Designing a minibinder against a DUF669 domain-containing protein

An exposed tryptophan on a beta sheet, surrounded by acidic side chains and lysines, sets a mixed chemical problem: a binder has to cover a hydrophobic patch while accommodating the charges around it. That is the site offered by this target, a DUF669 domain-containing protein. The structures, and whether each mutation strengthens or weakens binding, come from computation and have not been checked by experiment.

Target sequence: MDNFMEYGWEDEIVNEGGDFVPLPEGDYDFTVSKFERTRYEGSAKMPSCNMAKVTFTIWGAEDSVEITENFFLCNKFERKLSALFLALGLKKHGEPLKMNWNAITGKKGKCHVYVDNYKNKDGEDRQCNKIKKLYAYDENVTTVQPAQMQTPQYSQPAQTGGWKAGAF

Starting minibinder, 79 residues: GSSSRPLPFDPDAISLALKTGTFMSTAEGQRLYAQFQQYAAMDSYAARQSPEYRAFKRELFRALRENFEREREARRRAQ

A model of the two together, with the target as the first chain:
């Protein structure tokens, strides 16, 4: 039961469910918040292999988004594996790395995040954030603080990302 | 792949970020962590929607990003 909060008997409620507002496209700081060892079961395109599910917390101005990425432990995706460990400062350029997955939780880095549009199972248009790039630890990237971007507009009963006119 | 979750606030992720690395090596970091613990101990959704809490979140996230930059610069210099 993640993120459980009990209400007091007189607590004010506002949220009626509603729209998710993703972080605007841009460069953000992240923390690896958790990691899970699992197994890719295989498909016609690729044999089964070990798989890491890595959860990134992406830090905006006053909110955050969790993004979970699959990392296949196989030669086909070695560059994606290297990019992860370079971004976390665990791999040095030009040097081989013996992977240590237990070391990644809590590590910090920078990434480019964008908004992906998709349809859910009910055919409704939805949005989510995805990582376009994990920057290597030695890349000079200034994260753009979203405070310079336009504040999304929300009706008061719907609240998903914490943005309200004038309050953030 | 996986998908993002539309969570406005994750206390466990914030706690991890604040306790990892050098954030707590400064008086500002220690003060912000103590204040975060006070808000996390509140058992009230309405308190977490207040203007005061939102202002605190902005201050916390700004300080966290400044700490990220300091740690990244220090790591780059060590290579």
């Amino acid at each position: 039961m993640d993120n459980f909060m009990e209400y007091g008997w007189e607590d004010e409620i506002v949220n009626e469910g509603g729209d998710f507002v993703p972080l605007p496209e841009g460069d953000y700081d992240f923390t690896v918040s958790k990691f899970e060892r699992t197994r890719y079961e295989g498909s016609a395109k690729m044999p089964s292999c070990n798989m890491a599910k890595v959860t990134f917390t992406i830090w905006g101005a006053e909110d955050s988004v969790e993004i979970t990425e699959n990392f296949f432990l196989c030669n086909k995706f070695e560059r994606k594996l290297s990019a992860l460990f370079l971004a976390l400062g665990l791999k040095k350029h030009g040097e081989p790395l013996k992977m240590n997955w237990n070391a990644i939780t809590g590590k910090k880095g920078k990434c480019h995040v964008y908004v992906d549009n998709y349809k859910n199972k009910d055919g409704e248009d939805r949005q989510c954030n995805k990582i376009k790039k994990l920057y290597a630890y030695d890349e000079n990237v200034t994260t753009v603080q979203p405070a310079q971007m336009q504040t999304p507009q929300y009706s008061q009963p719907a609240q998903t990302g914490g943005w309200k006119a004038g309050a953030f | 792949g996986s998908s993002s979750r539309p969570l406005p606030f994750d206390p466990d992720a914030i706690s991890l970020a604040l306790k990892t690395g050098t954030f707590m090596s400064t008086a500002e970091g220690q003060r912000l962590y103590a204040q975060f613990q006070q808000y996390a101990a509140m058992d009230s959704y309405a308190a977490r929607q207040s203007p005061e809490y939102r202002a605190f979140k902005r201050e916390l996230f700004r300080a966290l990003r400044e700490n990220f930059e300091r740690e990244r610069e220090a790591r780059r210099r060590a290579q």

In the starting model, Ile14 and Ala17 from the binder's first helix join Phe61, Leu64 and Phe68 from its fourth helix around target Trp59. On either side, binder Arg58 pairs with target Glu62, and binder Glu71 with target Lys108. The binder's N-terminal loop runs along the target strand that carries Glu66. Each trial mutates the incumbent, the best design so far, and is compared with it.

The first trial changes serine 4 to asparagine in the binder's N-terminal loop, and predicted binding is about the same. The serine rests against target Ile67 and Asn129 and hydrogen bonds to the Asn129 backbone. In a shifted pose, asparagine keeps the hydrogen bond but gives up the packing, so either polar residue seems adequate. Ser4 stays.

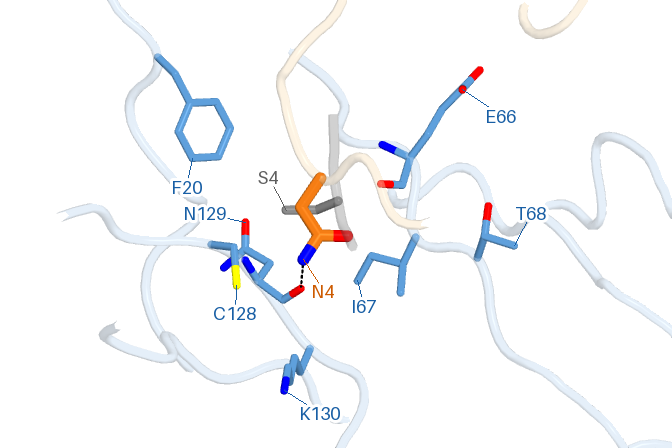
Serine 4 to asparagine, with the old side chain in gray, the new one in orange and target residues, including Ile67 and Asn129, in blue. Each close-up shows one of several predicted models, with close polar atoms joined by dashes; some don't hold up in repeat predictions, and the text doesn't count them.

The second trial takes arginine 77 to glutamine near the end of the fourth helix and comes out level in the prediction. Neither side chain holds a lasting contact with the target, which probably explains the indifference. The incumbent is unchanged.

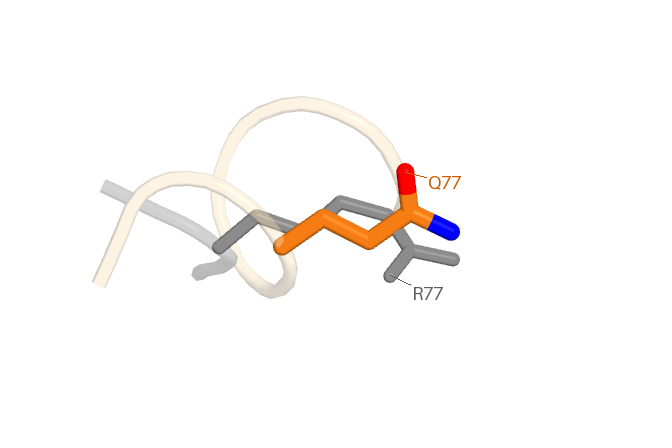
Arginine 77 to glutamine, with no target residue near enough to be drawn.

In the third trial, alanine 13 to histidine in the first helix is predicted to bind more tightly. Alanine touches only target Thr57, whereas histidine reaches Ser33, Lys34 and Glu66 and hydrogen bonds to the last. The binder also resettles, bringing its Phe61 against target Ser64. The likely gain is a larger side chain that both covers the sheet and gives the carboxylate a partner. His13 is carried forward.

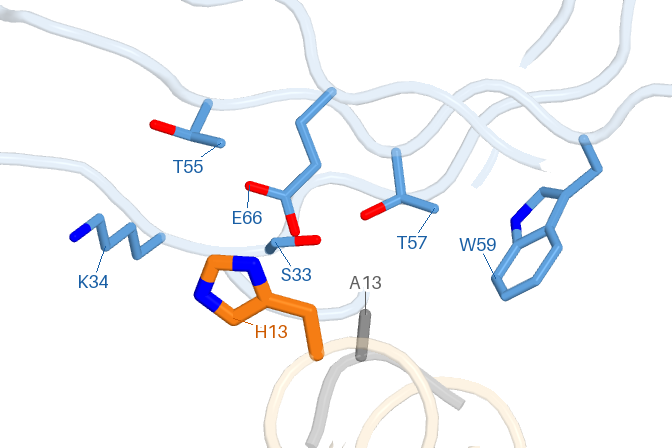
Alanine 13 to histidine, among target Ser33, Lys34, Thr57 and Glu66.

The fourth trial pairs arginine 65 to aspartate with asparagine 67 to valine, both in the fourth helix, and predicted binding is far weaker. In the incumbent, Arg65 hydrogen bonds to the backbone of target Val144 and lies against Gln145 and Pro146, while binder Asn67 only grazes target Lys108. The variant cannot be placed reliably, so there are no new contacts to interpret. Replacing a long cation with a short anion near target Asp29 is a plausible cause, but the two mutations are not separated. Both are dropped.

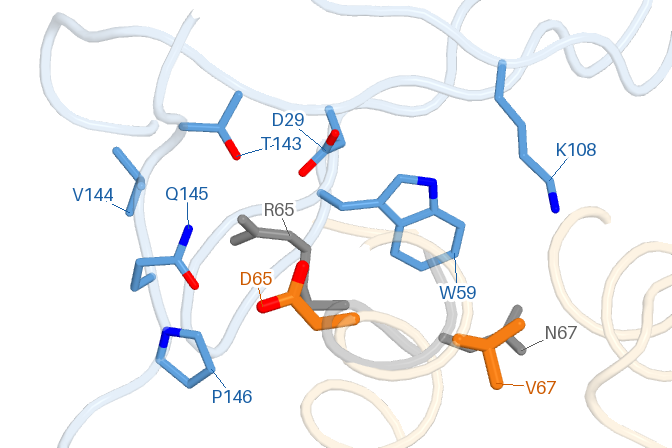
Arginine 65 to aspartate and asparagine 67 to valine, overlaid on the incumbent's pose near target Asp29, Trp59, Lys108 and Val144 to Pro146.

The fifth trial combines glutamate 69 to arginine with arginine 72 to histidine on the same helix, with little change in predicted binding. Glu69 sits uncomfortably near target Asp29, and its replacement makes no persistent contact. Arg72 forms a salt bridge with Asp29 but lies close to the positive Lys110; histidine still touches that lysine and hydrogen bonds to the backbone of target Glu139. Relieved repulsion may be offset by the lost salt bridge. Neither mutation is kept.

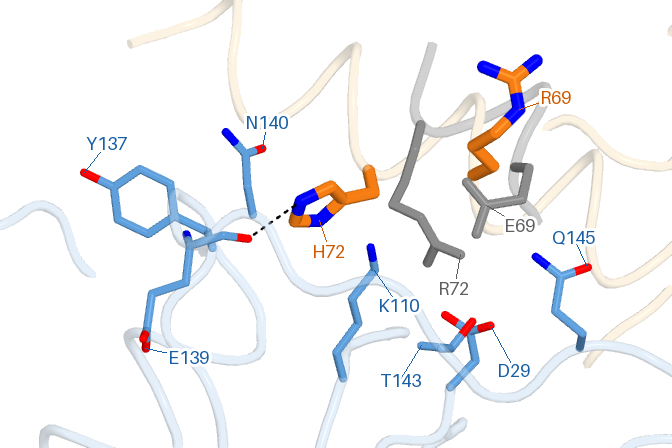
Glutamate 69 to arginine and arginine 72 to histidine, near target Asp29, Lys110, Tyr137 and Glu139.

The sixth trial, aspartate 10 to asparagine in the loop together with isoleucine 14 to threonine in the first helix, comes out ahead in the prediction. Asp10 puts a negative charge beside target Glu66, and the neutral amide lies against that glutamate without the penalty. Threonine, like isoleucine, contacts target Trp59. Removing the repulsion is the more obvious explanation, though this trial alone cannot apportion the credit. Both mutations enter the incumbent.

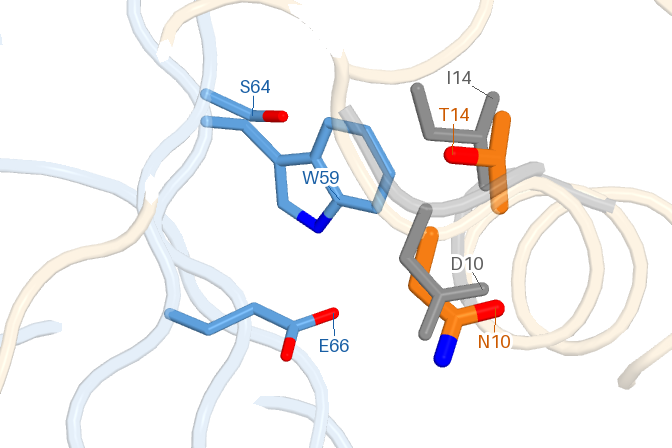
Aspartate 10 to asparagine and isoleucine 14 to threonine, with target Trp59, Ser64 and Glu66.

With proline 6 to glutamine, the seventh trial leaves predicted binding essentially where it was. This loop proline only brushes target Phe20, while glutamine, in an altered pose, meets Phe20, Cys128 and Asn129 and hydrogen bonds to the Asn129 backbone. The contacts do not explain why this brings no gain; the cost of a more flexible loop is one possibility. Pro6 remains.

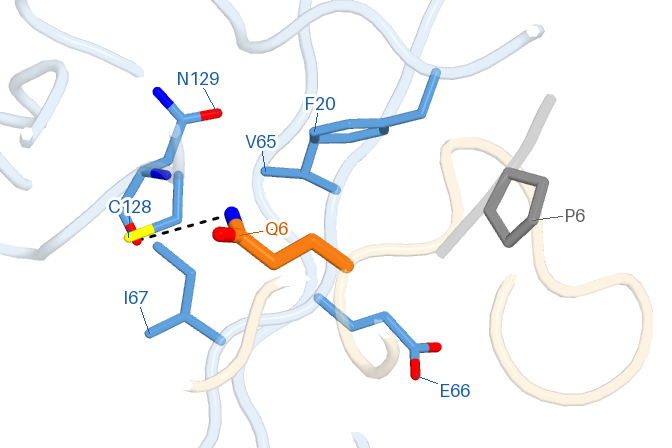
Proline 6 to glutamine, with the old binder overlaid on the new pose beside target Phe20, Cys128 and Asn129.

The eighth trial changes glycine 1 to threonine, and the prediction is a near tie. Glycine skims target Thr68 and Glu69, and threonine just as lightly skims Lys53. The tip of the chain appears to have no firm seat either way, and the mutation is not retained.

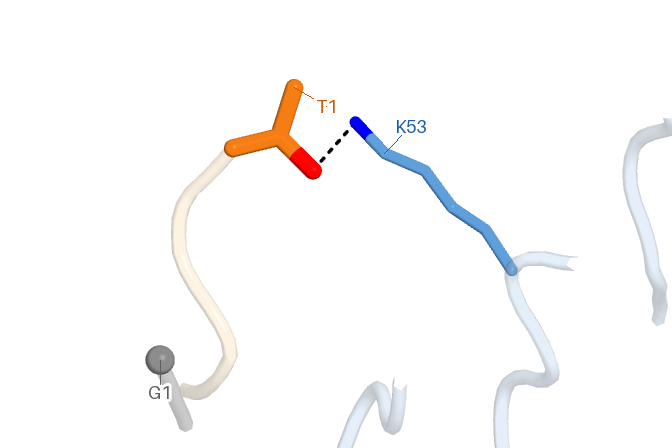
Glycine 1 to threonine, with the old binder overlaid on the new pose near target Lys53.

In the ninth trial, serine 15 to glutamate in the first helix gives stronger predicted binding. Neither residue makes a steady contact with the target; the pose moves and binder His13 leaves target Lys34. These contacts do not account for the improvement. Glutamate favors a helix more than serine does, so an indirect effect is conceivable. Glu15 joins the incumbent.

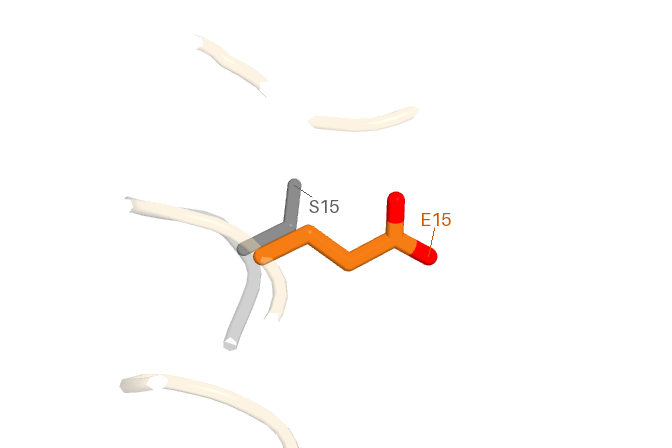
Serine 15 to glutamate, with no target residue close enough to show.

The tenth trial introduces leucine 16 to arginine in the first helix and asparagine 67 to glutamate in the fourth, and is predicted to bind more weakly. Leucine's packing against target Ser33 gives way to a hydrogen bond with that residue's backbone, and Glu67 turns a glancing contact with target Lys108 into a salt bridge. As the pose shifts, binder Arg65 pairs with target Asp29, but binder Thr20 loses its backbone hydrogen bond to Lys108 and Phe61 comes off target Ser64. New polar contacts must pay for shedding water and may not repay the lost packing, though either mutation could be responsible. Both are discarded.

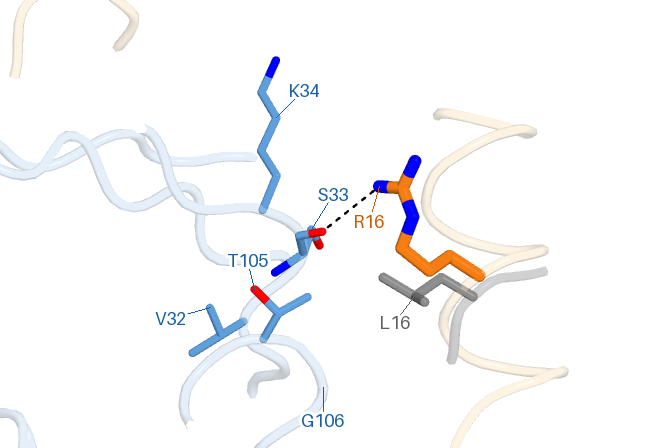
Leucine 16 to arginine, near target Val32, Ser33, Thr105 and Gly106.

The eleventh trial, leucine 7 to glycine in the loop, makes no appreciable difference to predicted binding. Leucine lies against target Phe20, whereas glycine has only a faint contact with Ser64. Binder Pro6 moves onto target Phe20 and Cys128, which may compensate. The incumbent keeps Leu7.

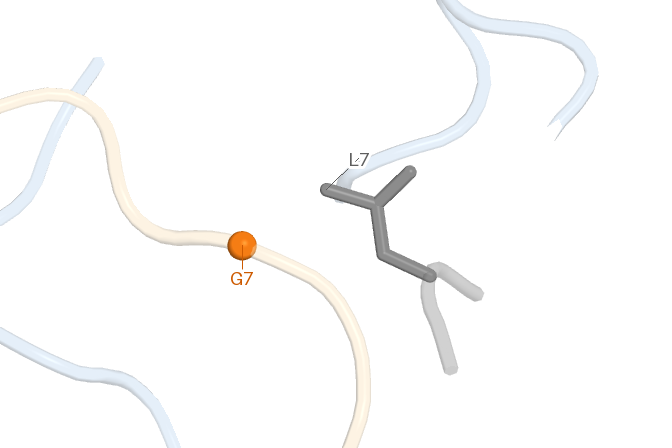
Leucine 7 to glycine, with the old binder overlaid on the new pose and no target residue within drawing range.

The twelfth trial changes lysine 57 to arginine in the fourth helix and comes out ahead in the prediction. Lysine scarcely reaches target Glu62. Arginine lies along it, hydrogen bonds to its backbone and forms a salt bridge with Asp63. Since the charge is unchanged, the advantage probably lies in the guanidinium's reach and its ability to engage several acceptors in this acidic loop. In the adjusted pose, binder Pro8 also gains a main-chain hydrogen bond with target Ser64, although Thr20 loses its bond to target Lys108. Arg57 is adopted.

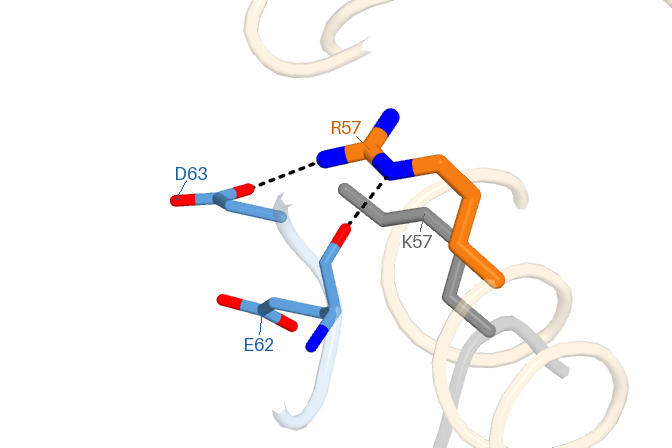
Lysine 57 to arginine, beside target Glu62 and Asp63.

The thirteenth trial couples asparagine 10 to tyrosine with arginine 75 to methionine and falls far behind in the prediction. Asn10 by now hydrogen bonds to target Glu66, while tyrosine finds no stable partner. In the fourth helix, methionine preserves Arg75's packing against target Gly89 and Tyr137 but cannot donate its hydrogen bond to the Gly89 backbone. The pose also changes, breaking the binder's Pro8 main-chain bond and Arg57 salt bridge. This spread of polar losses may explain the size of the drop, which cannot be assigned to either mutation alone. Neither is kept.

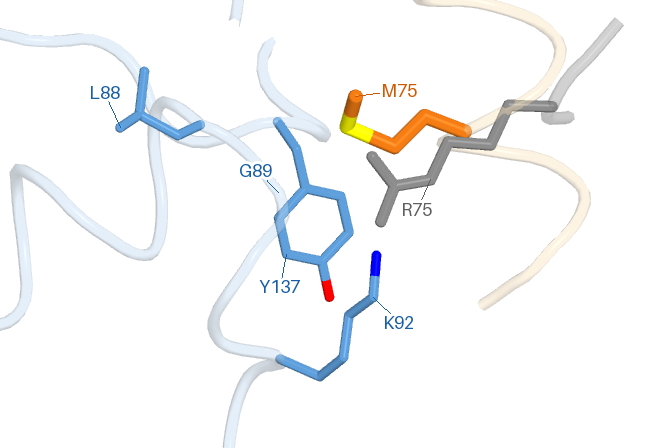
Arginine 75 to methionine, with target Leu88, Gly89, Lys92 and Tyr137.

The fourteenth trial returns asparagine 10 to aspartate, and predicted binding is weaker. Aspartate still touches target Glu66, but like charges now face each other where there was a hydrogen bond. This isolates position 10 and supports the idea that the amide contributed in the sixth trial, while leaving the value of Thr14 unknown. Asn10 stays.

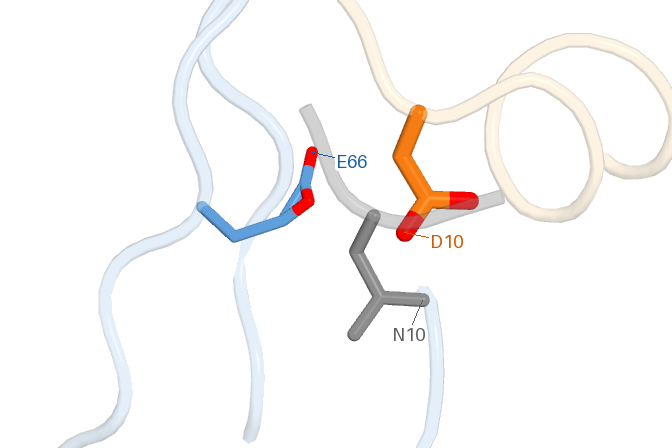
Asparagine 10 to aspartate, next to target Glu66.

In the fifteenth trial, proline 11 to phenylalanine at the start of the first helix is predicted to bind more weakly. Neither residue engages the target steadily, yet the pose shifts, binder Pro8 loses its hold on target Asp63 and Ser64, and Arg57 no longer packs against target Glu62. Proline may help set the geometry where the loop enters the helix, and it is retained.

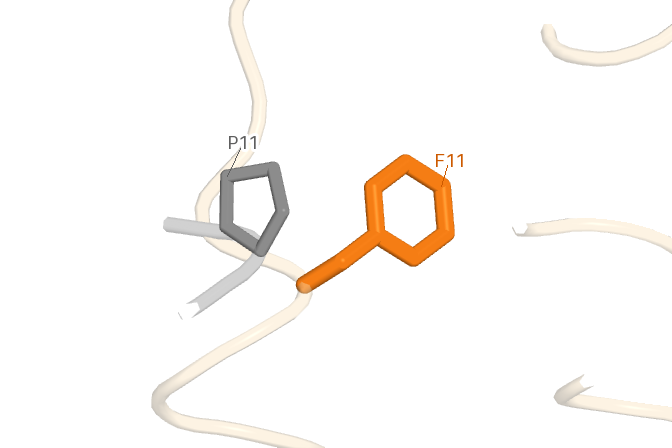
Proline 11 to phenylalanine, with no target residue near enough to appear.

The best design overall is the one from the twelfth trial, carrying Asn10, His13, Thr14, Glu15 and Arg57. It is predicted to bind far more tightly than the starting design, with a confidently modelled interface.

Final sequence: GSSSRPLPFNPDHTELALKTGTFMSTAEGQRLYAQFQQYAAMDSYAARQSPEYRAFRRELFRALRENFEREREARRRAQ

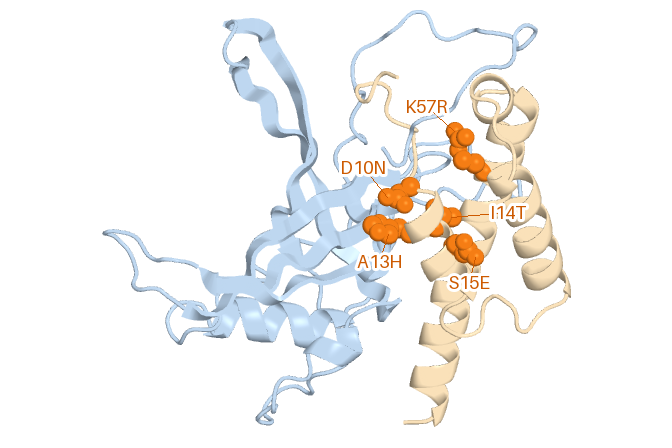
The whole final complex, with the target in pale blue, the binder in pale orange and the side chains that differ from the start as orange spheres.

The predictions favor a binder that covers target Trp59 with a largely hydrophobic cluster, here Phe61, Leu64 and Phe68 with the smaller Thr14 and Ala17, and then matches the polar rim. Beside target Glu66 they favor hydrogen bonding partners without negative charge, asparagine at binder position 10 and histidine at 13. At the target's Glu62 and Asp63 loop they favor arginine over lysine at 57, alongside Arg58. Binder Glu71 and Glu69 pair with target Lys108 and Lys110, and Arg65, Arg72 and Arg75 bond to the target backbone. Leu16, Arg65 and Arg75 look worth keeping, although the evidence comes from paired mutations.

Away from direct contact, the predictions prefer proline at 11 and glutamate at 15, and they are indifferent to the changes tried near the chain ends. They argue against an acid at position 10, against changes that pull binder Pro8 off target Ser64, and against assuming that an added salt bridge will pay for a disturbed fit.